# Substitutions in a minibinder against a Paramecium RanBD1 protein

The target is a RanBD1 domain-containing protein from Paramecium.

Target sequence: MSLDPAEPPIPEDPEEEIIPYVGPPKLLPVATKTGEEDFEQLMAFKCKLYRFRNEEWKQRGQGILKFLQHKETKKCRLLMRQDATYFIRANHIISEAIVKSLFHQYGYEWIGQDQSDGETKLESFCVKLESEEDFDKFYQQYEECRILNKDED

Starting minibinder: NEEEEEERKLERKVRPFIRTFIRAMRRNGFSRGQMRRFLEKYAKGSNFSPQKERIFLRILRELLQ

Predicted complex (target, then binder):
């Protein structure tokens, strides 16, 4: 009587079939140009933006204000886009000193040679930040940018 | 008194604000008259309390002479 190996039970894995994952799909087609491709984003802030024009403060937009640094020249600018539409509501090199707003808690005011309307025009802006933390960080980032731009007098 | 203390607090906030704007406006080619006119309109358009507006305009006159 020879003894053969026991017949192996082969349990089937009853789990569902797993489709092999061959790699992530390429979900990022060629992006539409935004005008920001030559810049590194330093910080971004959710805010409300106001502009003083024709002797009145008018809300310019609500959205994201970015601090951008040019990859080659290292010049810093700010760029604010309105939520949902992404229309540019402020766009200029940071050159003039910033001050605390006299009428908004968590607000700052400054002037700049702004390009958001297509032509360069000197504009007066006020921003309202959402928190004390953002208020402090905004000032620090703005001043760092202003100093980097070598606003030397 | 409380009114005098409040005025000092307002002045500490308003004076550097006006000084900074005057410097920036001058660098961008505004004349003294243009700066005065703009900042007077700024005060009117900003809905300041009567006390803050009075202090703002006083400091503006001092800094522009």
């Amino acid at each position: 009587m020879s003894l053969d190996p026991a017949e192996p039970p082969i349990p089937e894995d009853p789990e569902e079939e797993i489709i092999p994952y061959v790699g992530p799909p390429k979900l990022l087609p060629v992006a539409t140009k935004t005008g920001e491709e030559d810049f590194e984003q330093l910080m971004a802030f959710k805010c409300k933006l106001y502009r003083f024009r024709n002797e009145e403060w008018k809300q310019r937009g609500q959205g994201i204000l970015k601090f951008l640094q040019h990859k080659e020249t290292k010049k810093c600018r700010l760029l604010m886009r309105q939520d949902a539409t992404y229309f540019i509501r402020a766009n200029h090199i940071i050159s003039e000193a910033i001050v605390k707003s006299l009428f908004h808690q968590y607000g700052y005011e400054w002037i700049g040679q702004d390009q958001s309307d297509g032509e360069t025009k000197l504009e007066s802006f006020c921003v309202k930040l959402e928190s004390e933390e953002d208020f402090d960080k905004f000032y620090q980032q703005y001043e760092e940018c202003r100093i980097l731009n070598k606003d030397e007098d | 008194n409380e009114e005098e203390e409040e005025e000092r607090k307002l002045e500490r906030k308003v004076r550097p604000f006006i000084r900074t704007f005057i410097r920036a406006m001058r660098r961008n080619g505004f004349s003294r008259g243009q700066m005065r006119r703009f900042l007077e309109k700024y005060a009117k358009g900003s809905n300041f309390s009567p006390q803050k507006e009075r202090i703002f305009l006083r400091i503006l006159r001092e800094l522009l002479q």

All structures and effects described here come from computation, not from laboratory measurement.

## F21->L

In helix 1 of the binder, F21 rests against target residues V99, E109, W110 and I111. Replacing it with leucine is predicted to be very harmful relative to the starting design. Of those partners, L21 reaches only I111. Leucine is still hydrophobic, so the likely problem is size and shape: it cannot span the surface that the aromatic ring covers.

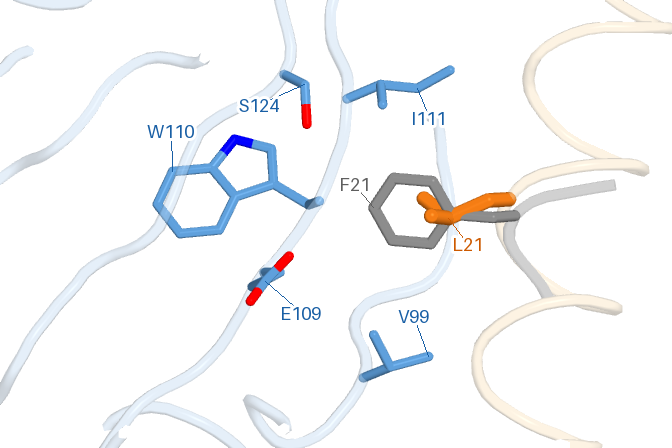
F21->L near target V99, E109, W110 and I111, with the old side chain in gray, the new one in orange and target residues in blue. The close-ups each come from a single predicted structure, whose polar contacts are dashed; the text follows the consensus of the predictions, so the two can differ.

## F17->Y + K41->R

Binder F17, in helix 1, touches target V99, L102 and E109, while K41, in helix 2, forms a salt bridge with target E55. Both substitutions are chemically conservative. Together they are predicted to be severely harmful, and the mutant cannot be placed reliably on the target. The added hydroxyl may fit poorly in a partly nonpolar site, but its effect cannot be separated from that of the arginine.

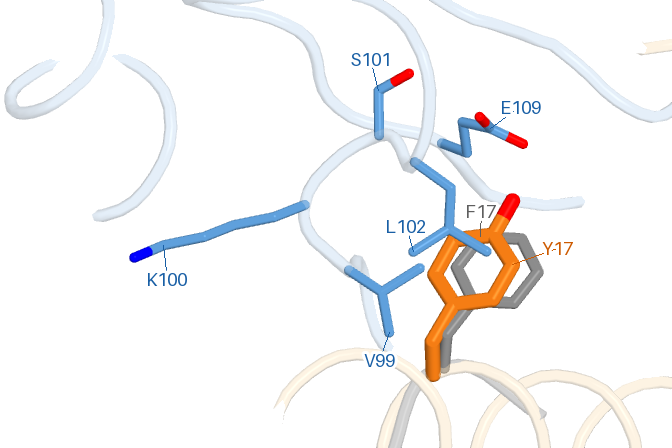
F17->Y near target V99, L102 and E109, with the mutant laid onto the earlier design's pose.

## V14->D + P16->W + F30->L + K41->V

In helix 1, V14 contacts target L102 and P16 grazes target V99. Loop residue F30 lies against target L122, and K41 pairs with target E55. This combination is predicted to do great harm.

The binder shifts, bringing L30 onto target A97 and V99 and V41 onto target I111 and L122, while D14 and W16 find no stable partners. Binder R27 no longer rests against target E96, and binder K52 loses its hydrogen bond to the target backbone at L102. The new contacts apparently fail to repay these losses.

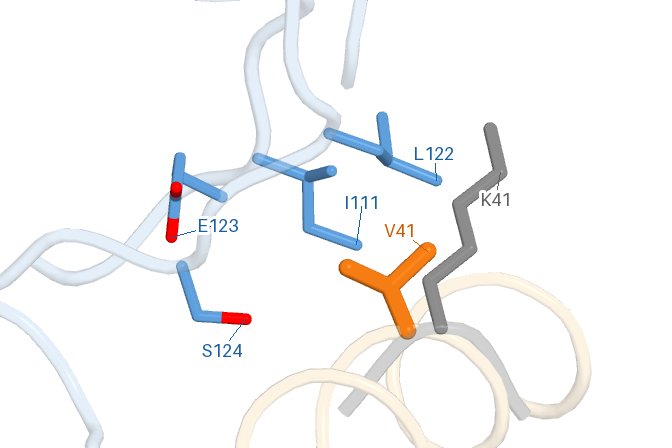
K41->V near target I111 and L122, with the old binder laid onto the new pose.

## F17->R + R27->E

This helix 1 mutant puts a charge where F17 meets target V99, L102 and E109, and reverses the charge of R27, which forms a salt bridge with target E96. The predicted effect is strongly harmful, with no dependable binding geometry. Either substitution could be responsible, since arginine is costly to bury and glutamate would tend to repel E96.

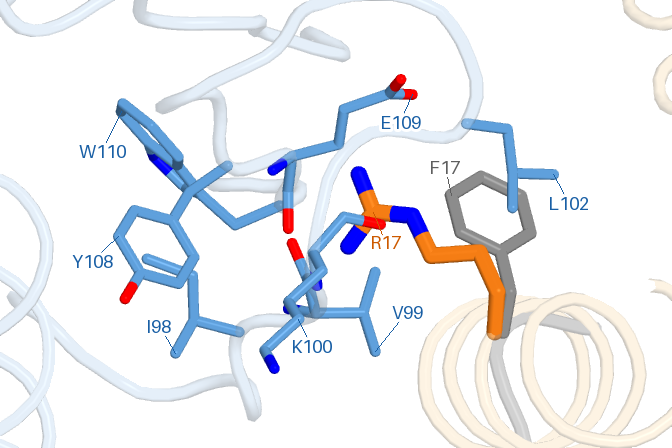
F17->R near target V99, L102 and E109, with the mutant superimposed on the earlier design's pose.

## V14->M + F17->V + T20->F + S46->T

Along helix 1, V14, F17 and T20 together cover target A97, V99, L102 and E109. In the loop after helix 2, S46 hydrogen bonds to target W57. Changing all four is predicted to be very harmful and leaves the binder's position uncertain. Moving the aromatic bulk from position 17 to 20 may spoil the fit of the helix, although no single cause is isolated.

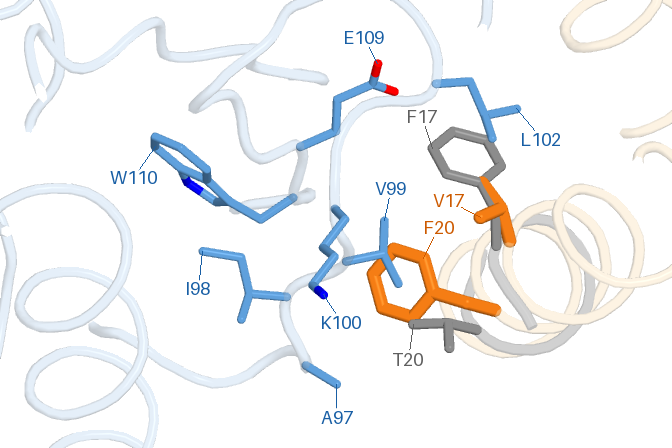
T20->F and F17->V near target A97, V99, L102 and E109.

## Y42->T + S46->F

Y42, in helix 2, lies against target F52, W57 and E109 and hydrogen bonds to E109. Nearby, binder S46 makes its bond to W57. The double substitution is predicted to be highly harmful.

T42 only brushes F52 and W57. F46 spreads across target W57, L102, F103 and E109, but the serine's hydrogen bond is gone, as is that of binder K52. Threonine is probably too short to cover the target's aromatic rings.

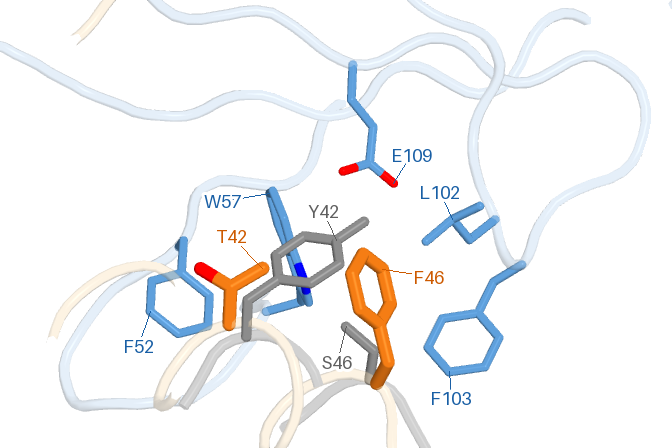
S46->F and Y42->T near target F52, W57, F103 and E109.

## T20->Y + S46->L

Two small polar side chains grow here: T20, which touches target A97 and V99, and S46, the partner of target W57. A large harmful effect is predicted.

Y20 hydrogen bonds to the target backbone at A97 and I111 and contacts A97, V99 and W110. However, binder F21 loses V99 and W110, and binder A24 loses I111, suggesting that tyrosine crowds out its neighbors. L46 touches target F103 but cannot supply the hydrogen bond to W57.

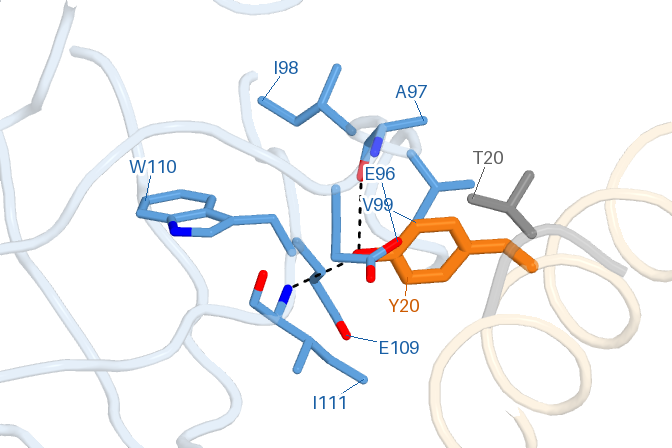
T20->Y near target A97, V99, W110 and I111.

## S46->F

Phenylalanine now replaces S46, the hydrogen bond partner of target W57, with binder Y42 left intact. On its own, this substitution is predicted to be harmful. F46 leans on target W57 and F103, and Y42 gains a hydrogen bond to target S124, yet the serine's polar contact seems to be worth more. The damage is milder than with Y42->T + S46->F, which implies that threonine adds a cost in that pair.

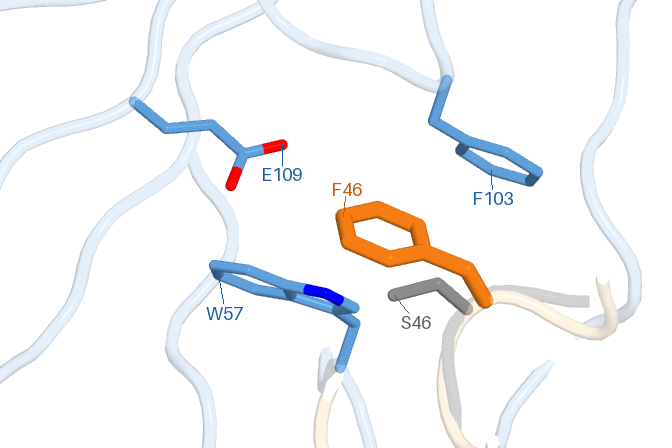
S46->F near target W57, F103 and E109.

## F17->M + M25->V + F38->Y + S46->W

In helix 1, F17 contacts target V99, L102 and E109, and M25 just reaches target I111. F38, in helix 2, meets target F52, while S46 bonds to target W57. Substituting all four is predicted to be severely harmful, and no reliable complex emerges. Tryptophan may share the drawback of phenylalanine at position 46, and losing the F17 ring could add to it.

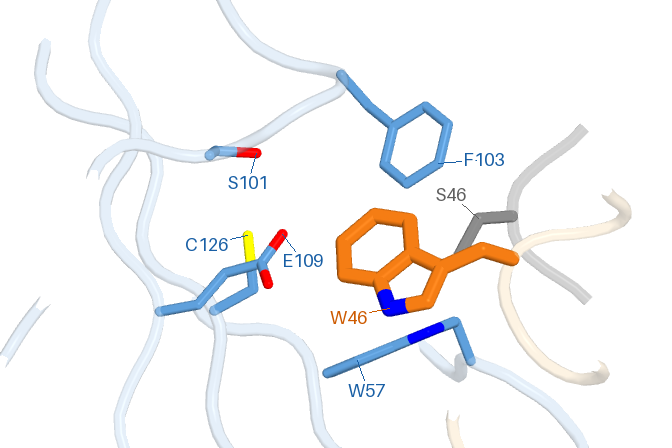
S46->W near target W57, F103 and E109.

## V14->P + F17->Q + K52->Y + F56->A

All four original residues gather around target L102. V14 and F17 touch it from helix 1 and F56 from helix 3, while K52, also in helix 3, hydrogen bonds to its backbone. The predicted harm is large, and the binding mode is unresolved. The substitutions plausibly dismantle the nonpolar enclosure of L102, and proline may also distort helix 1.

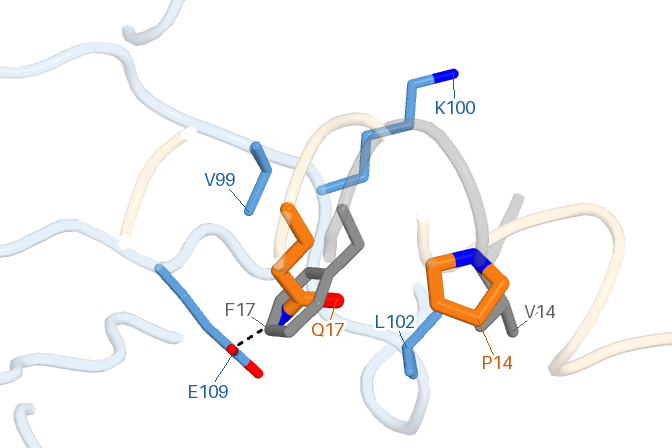
F17->Q and V14->P near target V99, L102 and E109.

## K41->R + Y42->E

These neighbors sit in helix 2, where K41 pairs with target E55 and Y42 contacts target F52, W57 and E109. Their joint replacement is predicted to be very harmful. There is no trustworthy model of the new contacts, but glutamate would bring a negative charge toward aromatic rings and the acidic E109, a likely mismatch. A contribution from arginine cannot be excluded.

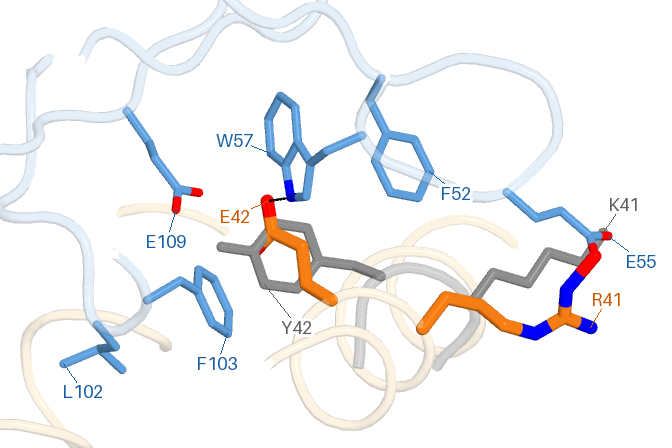
Y42->E and K41->R near target F52, E55, W57 and E109.

## R27->M

R27, in helix 1, lies along target E96 and forms a salt bridge with it. Methionine is also long and flexible, but uncharged. This single substitution is predicted to be strongly harmful, leaving no well-defined placement of the binder. The position probably needs a side chain that can donate a hydrogen bond to the carboxylate, which methionine cannot do.

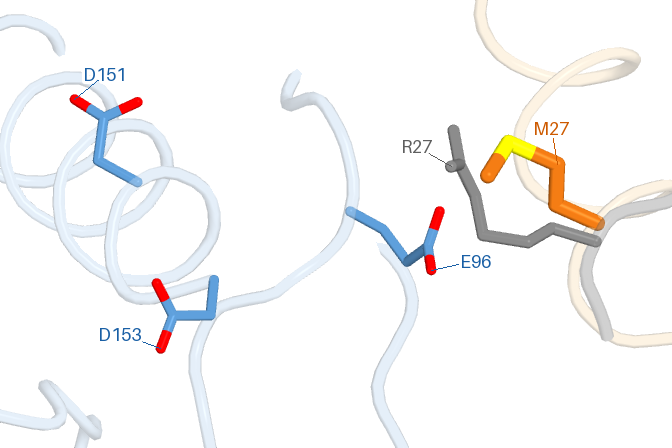
R27->M near target E96, D151 and D153.

## Y42->L

Still in the starting design, leucine replaces Y42, which touches target F52 and W57 and hydrogen bonds to target E109. The substitution is predicted to be helpful, and this mutant becomes the best design so far.

L42 keeps both aromatic partners and gives up E109. The tyrosine's hydrogen bond thus appears dispensable, whereas nonpolar coverage of F52 and W57, poorly offered by threonine or glutamate, seems to matter. The contacts alone do not explain why leucine surpasses tyrosine.

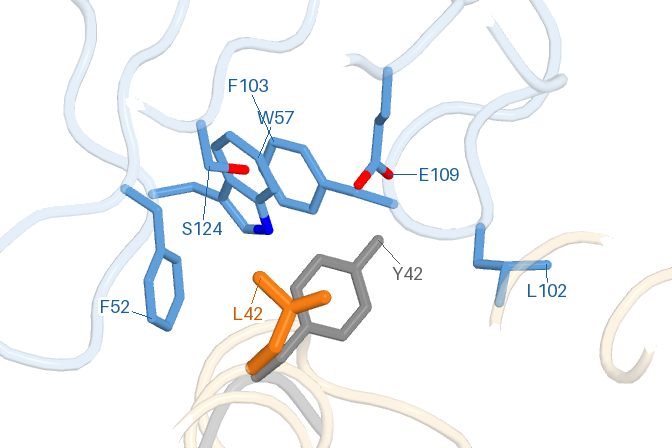
Y42->L near target F52, W57 and E109.

## F38->I + K41->A + L42->I + S46->A

With L42 carried forward, this mutant alters helix 2 and the following loop. Binder F38 touches target F52, L42 touches target F52 and W57, and K41 and S46 make polar contacts with target E55 and W57, respectively. The set is predicted to be very harmful, and the complex cannot be modelled with confidence. The alanines remove the polar groups, and isoleucine, which branches close to the backbone, may fit the target's rings less well.

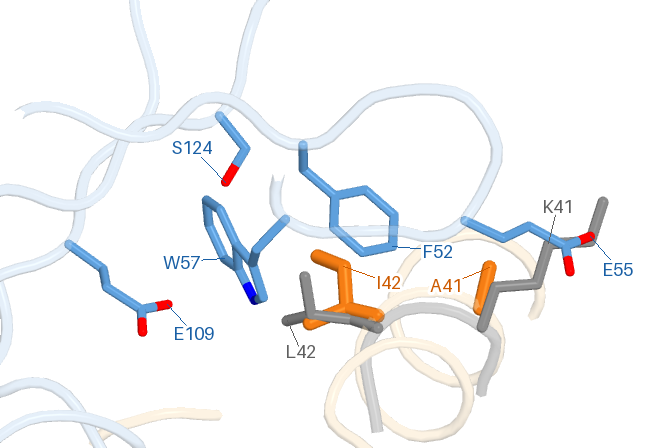
L42->I and K41->A near target F52, E55 and W57.

## R27->N + N47->P

R27 holds the salt bridge to target E96, whereas loop residue N47 has no consistent target contact. Added to Y42->L, this pair is predicted to be helpful, and both substitutions join the best design so far.

N27 hydrogen bonds to E96. Considered beside R27->M, this suggests that a neutral donor can stand in for the positive charge. P47 settles against target F103, which binder S46 now touches too, perhaps because proline stiffens the loop. Neither substitution can be credited separately.

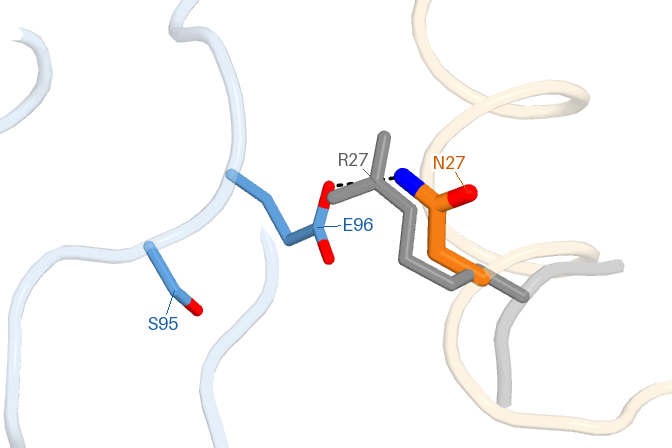
R27->N near target S95 and E96.

## K13->E + F30->M + F48->L + Q51->M

K13, in helix 1, skims target L102. In the binder's loops, F30 contacts target L122, and F48 at this stage contacts target L102 and F103. Q51, in helix 3, has no lasting partner on the target. The four substitutions together are predicted to be helpful and are carried forward.

E13 now rests on L102 as binder V14 loses that contact, and binder K41 gains contact with target F52. M30 and L48 keep their predecessors' partners, and M51 remains unengaged. More flexible nonpolar side chains may let the binder seat better, but the source of the gain is unresolved.

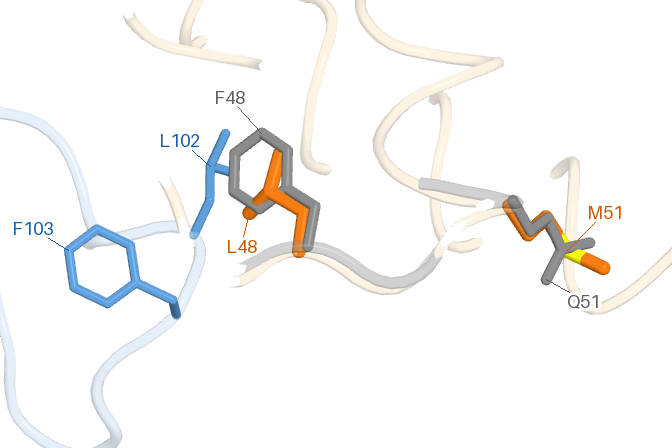
F48->L and Q51->M, shown with target L102 and F103.

## E13->Y + N28->K

In helix 1, E13 touches target L102, while N28 hydrogen bonds to target E96 and Q113 and lies against target L122. Compared with the best design so far, replacing both is predicted to be highly harmful.

Y13 scarcely reaches L102. K28 gains a salt bridge with E96 and a hydrogen bond to target S95, but touches Q113 without bonding to it. Binder M30 loses L122, and binder K41 loses target F52. The longer lysine may disturb a close fit, though tyrosine could share the blame.

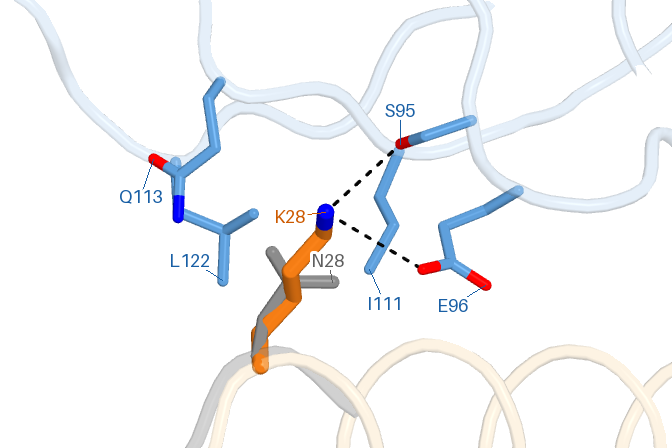
N28->K near target S95, E96, Q113 and L122.

## The final design and what the target favors

The best design overall carries K13->E + R27->N + F30->M + Y42->L + N47->P + F48->L + Q51->M and is predicted to be far better than the starting design.

Final sequence: NEEEEEERKLEREVRPFIRTFIRAMRNNGMSRGQMRRFLEKLAKGSPLSPMKERIFLRILRELLQ

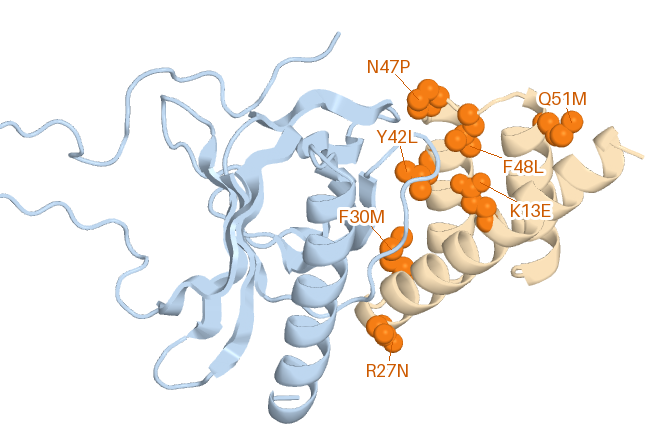
The final complex, with the target in pale blue, the binder in pale orange and side chains that differ from the start as orange spheres.

The predictions favor a nonpolar interface supported by specific polar contacts. Phenylalanine suits binder position 21, over target V99, W110 and I111, and probably position 17, although F17 is only ever changed alongside other residues. Leucine is favored at 42, against target F52 and W57. The best design also covers target L102 and F103 with P47, L48 and F56, and target L122 with M30.

Among polar positions, the predictions favor hydrogen bond donors at 27 and 28 facing target E96, with asparagine serving at both, and serine at 46 for target W57. Binder K41 and K52 retain their links to target E55 and the L102 backbone, though neither is tested alone. The predictions argue against shrinking F21, placing nonpolar or acidic residues at 27, putting short polar or acidic residues at 42, and adding bulk at 46 or, less certainly, at 20.